# Matching a Strand and a Charged Helix: Lessons from a Small Binder

A binder for this site has to satisfy two kinds of surface at once. One is a strand of the target, which offers backbone hydrogen bonds and small, greasy side chains. The other is a helix where leucines sit beside charged residues, so a purely greasy partner would leave charges unanswered and a purely polar one would waste the leucines. Arginines in nearby loops add more positive charge.

The target is RNA 2',3'-cyclic phosphodiesterase from Bacteria, and the binder is a minibinder of 64 residues. The structures and the binding outcomes alike were computed from predicted interfaces; nothing here has been measured in a laboratory.

Target sequence: MRLFLSLVPPIAIRALLLDRMQGLVVARWQSDAQLHVTLRFVGETDRHGAEALLLALGAERFTRIEARLDGFGWFDRKGRVDQLWAGLAPREPLAALHARLDRLCVRAGFEPEARKYVPHVTIARFARSTAPDPAGVTAWMASQPPLPGDPFGFDALRLMQSHVGRDGSVYETIAAFPLRG

Starting binder sequence: MKKYIVFYKEKNELKLEIFEDKKDFEKFQEKVNKKDDDNFVIMIAKTENVDLVISIFEKLKKRL

Predicted structure:
């Protein structure tokens, strides 16, 4: 099972992001079901690993986090953009939750996460053969109206399974831990 | 066949319910999640592996 920990933005935020998904021909735009905030990738996991992780998560109390959309950005590999995303602010509460989940994962027997955490919602991916350089994506970003800054909350921390589908990744929530507070 | 599972507290007692119907699960979750210290939902799950989830529930009862 390929697992990751995530938050799902409310329906109004997902609808707003879906409405912006046009005007970049090479983009593989994400669907409503694909919109999420990754908190921690877990990776390929057997039944024993999944049990250990669920036990660690079930013993914890997770409090509500409020965020707002904070502009657009991208990630690249060797000068070719592989993801276009919407940013989230403030970053500190999401980064703290990421760090807490990383410690929980390590205690449950998973490798520590070494990469810097940047909270985001991926809205497009790009095939390696047609991936734009950053200039092509920044032109699209400059053409967009500003993202609204109204605050919103998340309802639950989700343990998701990733499947390979015909049109990209398919995600399924296998467990959810309601945020309290 | 995937089933829906709710771990929750009711009057500070840890409890488990299992559903096959999504609508019954959604109604139950809303009913029991009072969001107070003694009555709240801890975890929900959608899984084919009900035995794994029951094992997790029993282990959580021992820790909590």
């Amino acid at each position: 099972m390929r697992l990751f920990l995530s938050l799902v933005p409310p329906i109004a935020i997902r609808a707003l992001l879906l409405d912006r998904m046009q005007g970049l021909v090479v983009a593989r735009w994400q669907s409503d079901a694909q919109l999420h905030v990754t908190l921690r990738f877990v990776g390929e996991t057997d039944r024993h690993g999944a049990e250990a992780l669920l036990l660690a998560l079930g013993a914890e109390r997770f409090t509500r986090i409020e965020a707002r959309l904070d502009g657009f950005g991208w990630f690249d590999r060797k000068g070719r953009v592989d993801q276009l995303w919407a940013g989230l602010a403030p970053r500190e509460p999401l980064a703290a939750l990421h760090a807490r989940l990383d410690r929980l994962c390590v205690r449950a027997g998973f490798e520590p996460e070494a990469r810097k955490y940047v909270p985001h919602v991926t809205i497009a991916r790009f095939a390696r053969s047609t991936a734009p350089d950053p200039a092509g994506v920044t032109a699209w970003m400059a053409s967009q109206p500003p993202l609204p800054g109204d605050p919103f909350g998340f309802d639950a921390l989700r343990l998701m399974q990733s499947h390979v589908g015909r049109d990209g990744s398919v995600y399924e929530t296998i467990a959810a831990f309601p945020l309290r507070g | 066949m995937k089933k829906y599972i709710v771990f929750y507290k009711e009057k500070n007692e840890l409890k488990l319910e299992i559903f096959e119907d999504k609508k019954d699960f959604e109604k139950f979750q809303e009913k029991v999640n009072k969001k107070d210290d003694d009555n709240f939902v801890i975890m929900i799950a959608k899984t084919e592996n009900v035995d794994l989830v029951i094992s997790i529930f029993e282990k959580l009862k021992k820790r909590l």

In the starting model, the binder's third strand ran along the target strand from E172 to P178. Backbone hydrogen bonds joined binder I44 to target A176 and binder K46 to target I174. The binder's second helix lay against the target helix that carries R47, E51, L54 and L55. Each variant below was built on the best design so far, and a mutation was carried forward only if it was predicted to improve on that design.

## The binder's second helix

The first variant was I56→H. Following this mutation, the binder was predicted to bind the target much more weakly than the starting design, so I56 was kept. I56 sat midway along the helix, against target E51 and L54. The model could not place H56 reliably. Histidine is more polar than isoleucine, which probably suited the greasy part of this contact poorly.

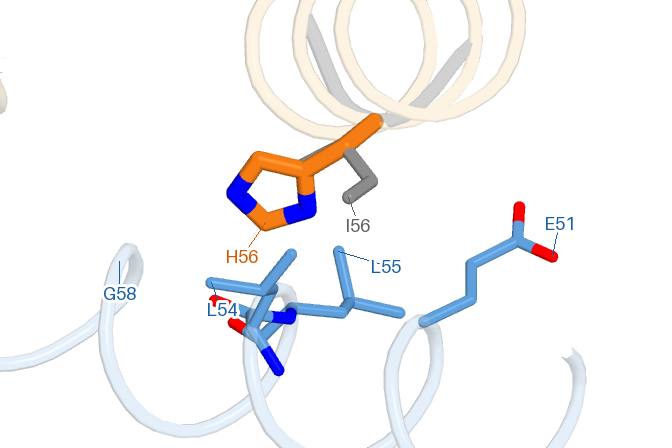
Close-up of I56→H, with the old side chain in gray, the new one in orange and target residues E51, L54, L55 and G58 in blue. The close-ups each come from a single predicted structure, whose polar contacts are dashed; a bond that most other predictions lack is treated as absent in the text.

Next came K59→M. Predicted affinity of the binder for the target, with the best design so far as reference, decreased, and the mutation was dropped. K59 had formed a salt bridge with target E51 while its chain lay along target L55. Methionine is greasy but uncharged, and M59 had no dependable position in the model. The likely cost was the lost partner for the negative charge of E51.

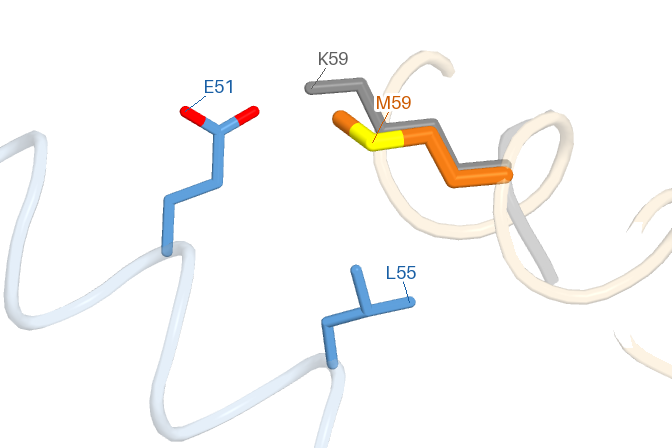
Close-up of K59→M, beside target residues E51 and L55.

The same position was then changed by K59→Y. This substitution was predicted to reduce affinity for the target greatly, and K59 stayed. The salt bridge with target E51 and the contact with target L55 were again what stood to be lost, and Y59 was not confidently placed either. Tyrosine brings an aromatic ring but no positive charge, so the explanation offered for methionine fits here too.

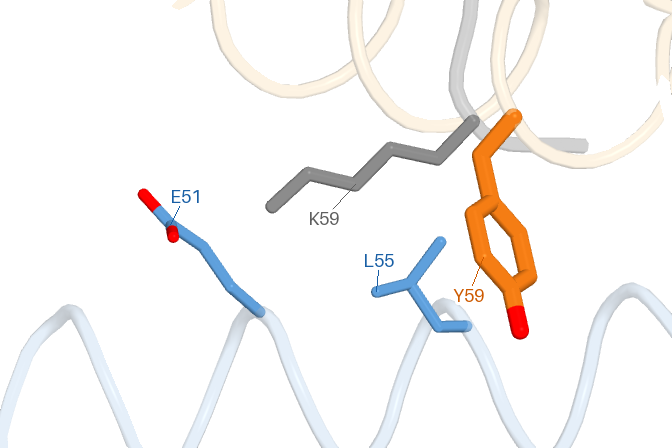
Close-up of K59→Y, beside target residues E51 and L55.

## The pairing strand

V41→T moved the work to the binder's third strand. Following this mutation, the complex with the target was predicted to be about equally stable, and V41 was retained. V41 rested against target P178, and T41 did the same. Contacts from binder I44 to target A176 and from binder A45 to target A175 faded from the model. Threonine is close to valine in size, which may be why the exchange was tolerated.

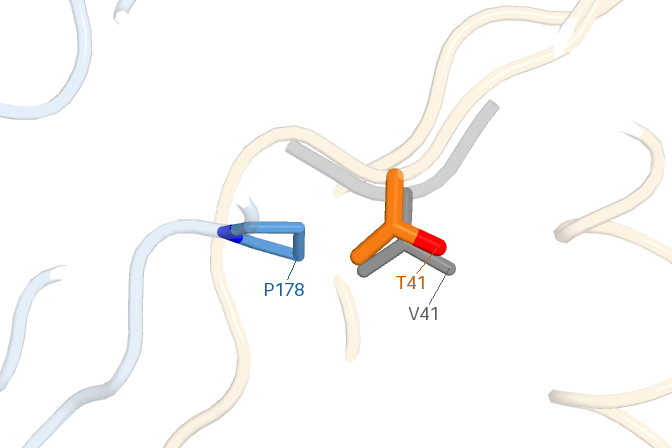
Close-up of V41→T, beside target residue P178.

One residue earlier in the strand, the mutation was F40→V. The binder bearing it was predicted to engage the target less tightly than the best design so far, so F40 remained. F40 had laid its aromatic ring against target R180, whereas V40 had no well-defined position. Valine is smaller and has no ring, so it probably offered the arginine too little.

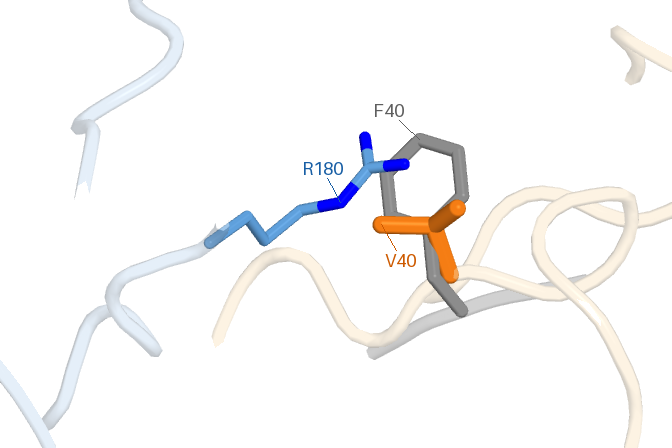
Close-up of F40→V, beside target residue R180.

## The chain start and the middle of the strand

M1→P altered the first residue of the binder. Following this mutation, the binder was predicted to bind the target more strongly, and P1 was carried forward. Neither M1 nor P1 held a steady contact with the target. The one change listed elsewhere put binder K9 near target R61, two positive charges that would not be expected to attract. The contacts therefore do not explain the gain.

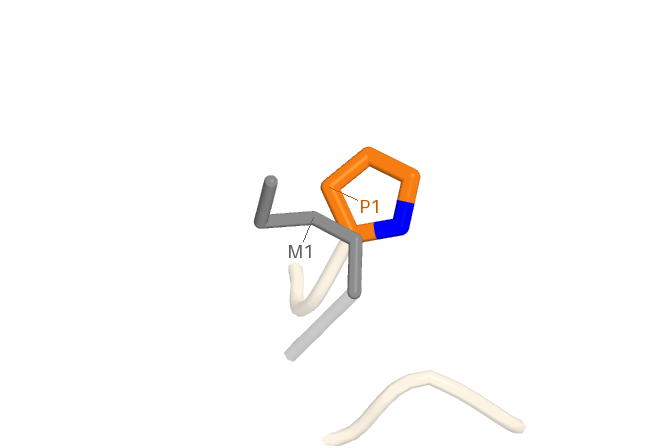
Close-up of M1→P, where no target residue is close enough to be drawn.

I42→Y was then tried in the design carrying P1. Predicted affinity of the binder for the target, with that design as reference, decreased sharply, and I42 was kept. I42 lies in the third strand and had rested against target G58. Y42 could not be placed with confidence. Tyrosine is much bulkier than isoleucine, and in this background the extra size may have been hard to fit.

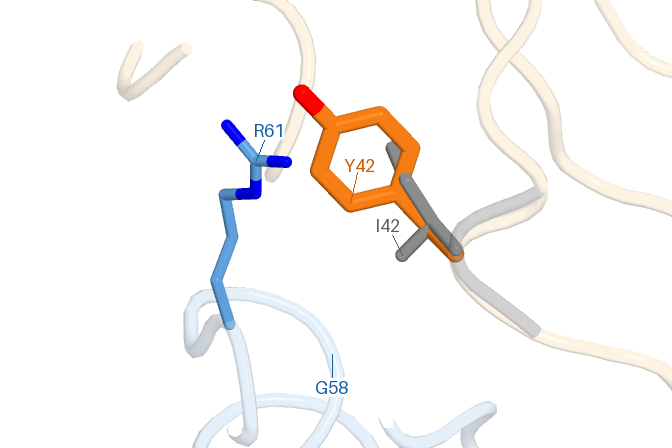
Close-up of I42→Y, beside target residues G58 and R61.

## The loop leading into the helix

N49→D changed a residue in the loop just before the second helix. This substitution was predicted to enhance affinity for the target by a large margin, and D49 joined P1 in the best design so far. N49 had made only faint contact with target R47, while D49 formed a salt bridge with it. Swapping a neutral side chain for a negative one beside an arginine is a plausible source of the gain. It came even though binder I42, M43 and I44 each lost a strand contact, with target G58, A175 and A176 respectively.

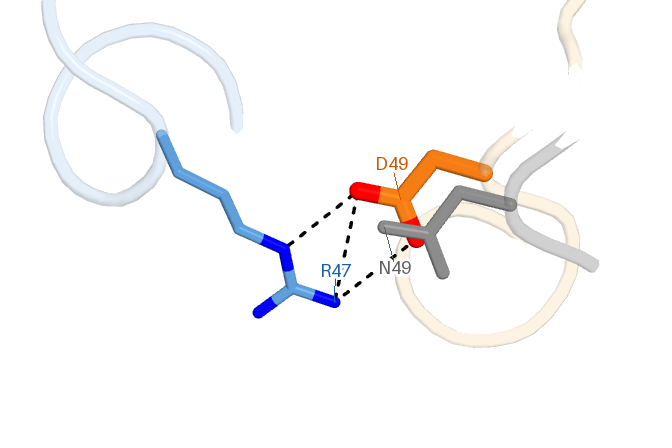
Close-up of N49→D, beside target residue R47.

## Along the helix face

L52→F was made near the start of the second helix. Following this mutation, the complex was predicted to be about equally stable, and L52 was retained. L52 touched target R47 and E51; F52 kept both and reached A50 as well. Elsewhere, binder M43 regained target A175 and K59 lay against E51, but binder S55 lost its hydrogen bond to E51 and L60 its contact with L55. The larger ring seems to have been accommodated, with gains and losses roughly balancing.

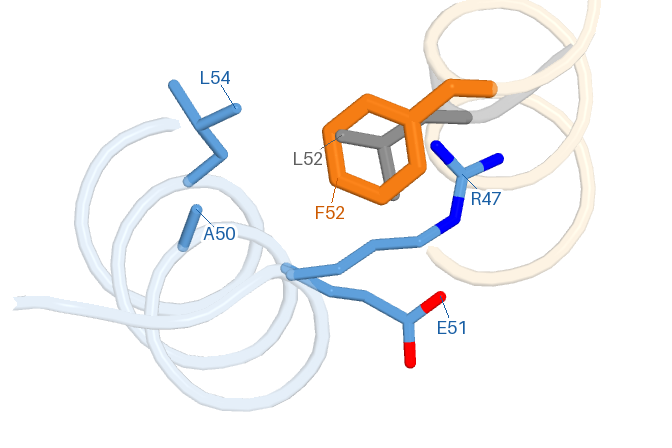
Close-up of L52→F, beside target residues R47, A50, E51 and L54.

Near the far end of the same helix, the mutation was L60→A. The binder bearing it was predicted to engage the target less tightly than the best design so far, so L60 stayed. L60 had covered target L55, G58 and A59, and A60 kept only a trace of contact with L55. Alanine is much smaller, so the likely loss was greasy contact area. New contacts from binder I42 to G58 and from binder M43 to A175 did not make up for it.

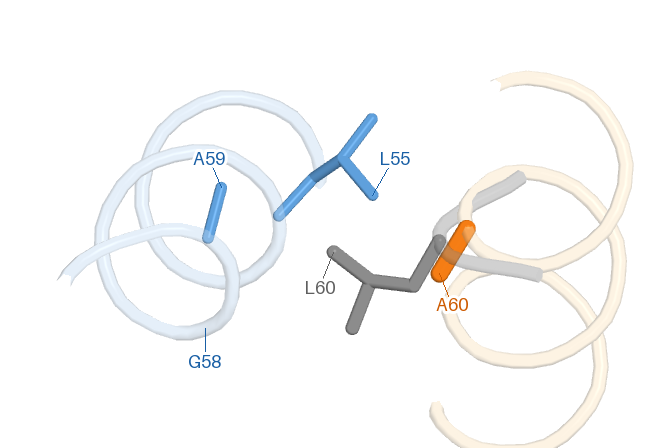
Close-up of L60→A, beside target residues L55, G58 and A59.

Position 52 was revisited with L52→I. Following this mutation, the binder was predicted to bind the target much more weakly, and L52 was kept. Its contacts with target R47 and E51 shrank to a slight touch on R47, and the backbone hydrogen bond between binder K46 and target I174 disappeared. A new salt bridge from binder D37 to target R61 did not compensate. Isoleucine is as greasy as leucine but branches differently, so shape was probably the difficulty, not polarity.

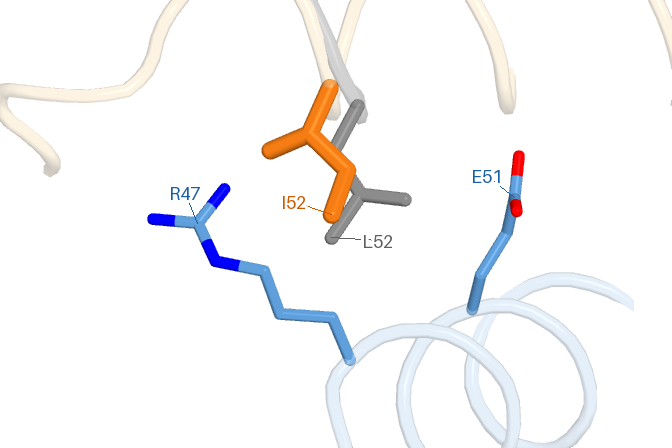
Close-up of L52→I, beside target residues R47 and E51.

S55→K followed, on the same helix. Predicted affinity of the binder for the target, with the best design so far as reference, was maintained, and S55 was retained. S55 had made a hydrogen bond to target E51; K55 replaced it with a salt bridge and lay against the same residue. Both side chains gave E51 a polar partner, which may be why the result hardly moved.

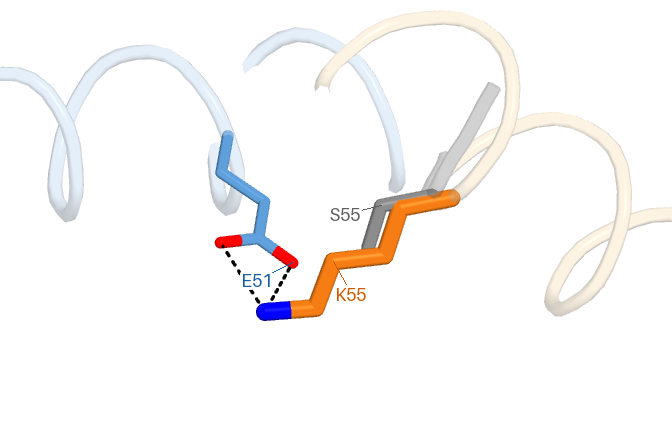
Close-up of S55→K, beside target residue E51.

## Strand and helix revisited

I42→Y was tested again, now with D49 present. This time the substitution was predicted to be roughly neutral with respect to affinity for the target, and I42 was kept. I42 had only light contacts with target G58, A176, F177 and P178. Y42 settled against G58, and its side chain formed a hydrogen bond to the backbone of that residue. Only N49→D separated this background from the earlier one, so the effect of tyrosine depended on context, though the contacts do not show how.

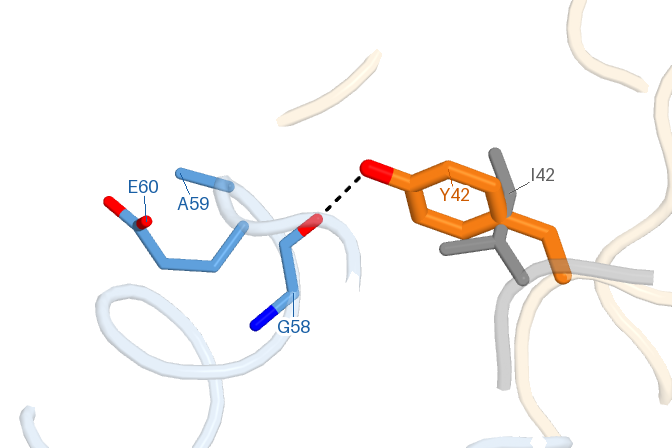
Close-up of I42→Y in the background with D49, beside target residues G58, A59 and E60.

I56→V came next. Following this mutation, the complex was predicted to be more stable, and V56 was carried forward with P1 and D49. I56 and V56 both touched target E51, L54 and L55, while binder M43 regained its contact with A175. Valine keeps the greasy character that histidine lacked, but the contacts hardly explain why it surpassed isoleucine.

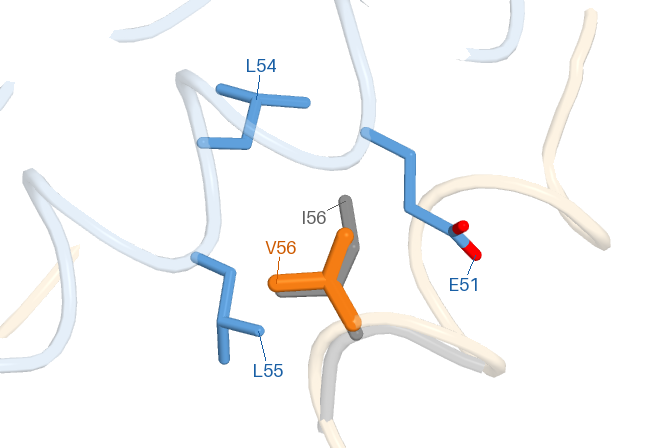
Close-up of I56→V, beside target residues E51, L54 and L55.

## The strand and the loop before it

In the third strand, I44→V was tried. The binder bearing it was predicted to engage the target about as tightly as the best design so far did, and I44 was retained. The backbone hydrogen bond with target A176 was present before and after, and V44 also rested against A176. The two side chains are similarly greasy, and the shared bond comes from the backbone, so a small effect is unsurprising.

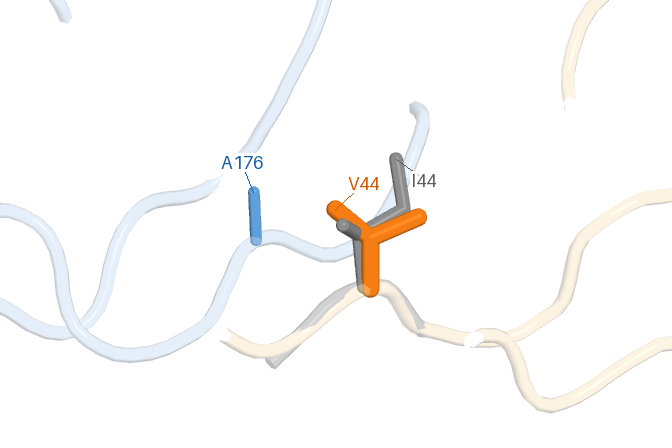
Close-up of I44→V, beside target residue A176.

D38→T lay in the loop ahead of that strand. Following this mutation, the binder was predicted to bind the target about as strongly as before, and D38 stayed. Neither D38 nor T38 had a lasting contact with the target, which is consistent with the flat result.

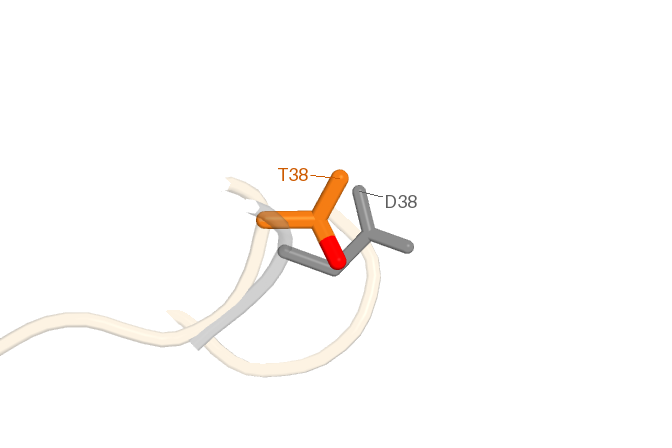
Close-up of D38→T, where no target residue is close enough to be drawn.

F40→E returned to the beginning of the strand. Predicted affinity of the binder for the target, with the best design so far as reference, was broadly maintained, and F40 was kept. F40 had lain against target R61 and R180; E40 formed a salt bridge with R180. A negative charge may therefore stand in for the aromatic ring beside this arginine, whereas valine had offered neither.

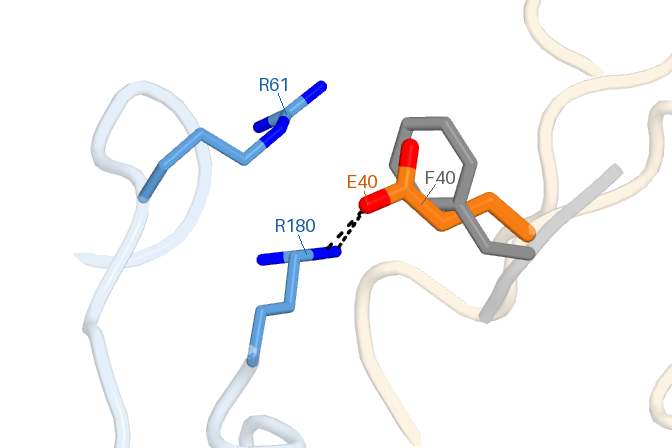
Close-up of F40→E, beside target residues R61 and R180.

The best design overall carried M1→P, N49→D and I56→V, and was predicted to bind far more strongly than the starting design.

Final binder sequence: PKKYIVFYKEKNELKLEIFEDKKDFEKFQEKVNKKDDDNFVIMIAKTEDVDLVISVFEKLKKRL

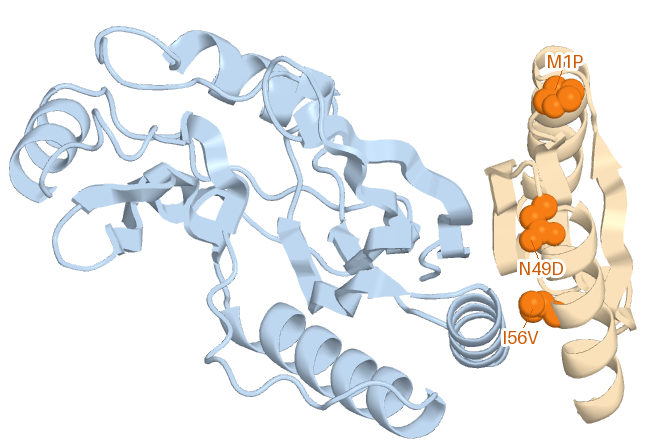
The whole final complex, with the target in pale blue, the binder in pale orange and the side chains that differ from the start as orange spheres.

## What this target wants from a binder

The predictions favored a binder that answers the target helix with both charge and grease. Target R47 called for a negative side chain, supplied by D49. Target E51 called for polar or positive partners: K59 was best left as lysine, since both uncharged replacements were predicted to weaken binding, while position 55 accepted serine or lysine.

Around target L54, L55, G58 and A59, greasy side chains of the right size and shape were favored. Leucine at 60 was preferred to alanine. Position 52 accepted leucine or phenylalanine but not isoleucine, so greasiness alone was not enough there. Position 56 favored valine over isoleucine, and histidine was best avoided.

Along the target strand, the final model kept the backbone hydrogen bonds from binder I44 to A176 and from binder K46 to I174. Position 44 tolerated isoleucine or valine, and position 41 valine or threonine. Beside target R180, position 40 favored an aromatic ring or a negative charge over a small greasy residue. Tyrosine at 42 is best treated with caution, because it was predicted to be harmful in one background and neutral in another.

Two points remain open. The predicted benefit of P1 has no explanation in the contacts, and that of V56 has little. They are weaker guides for a new design than the salt bridge between D49 and R47, whose chemistry is easy to follow, though it too awaits measurement.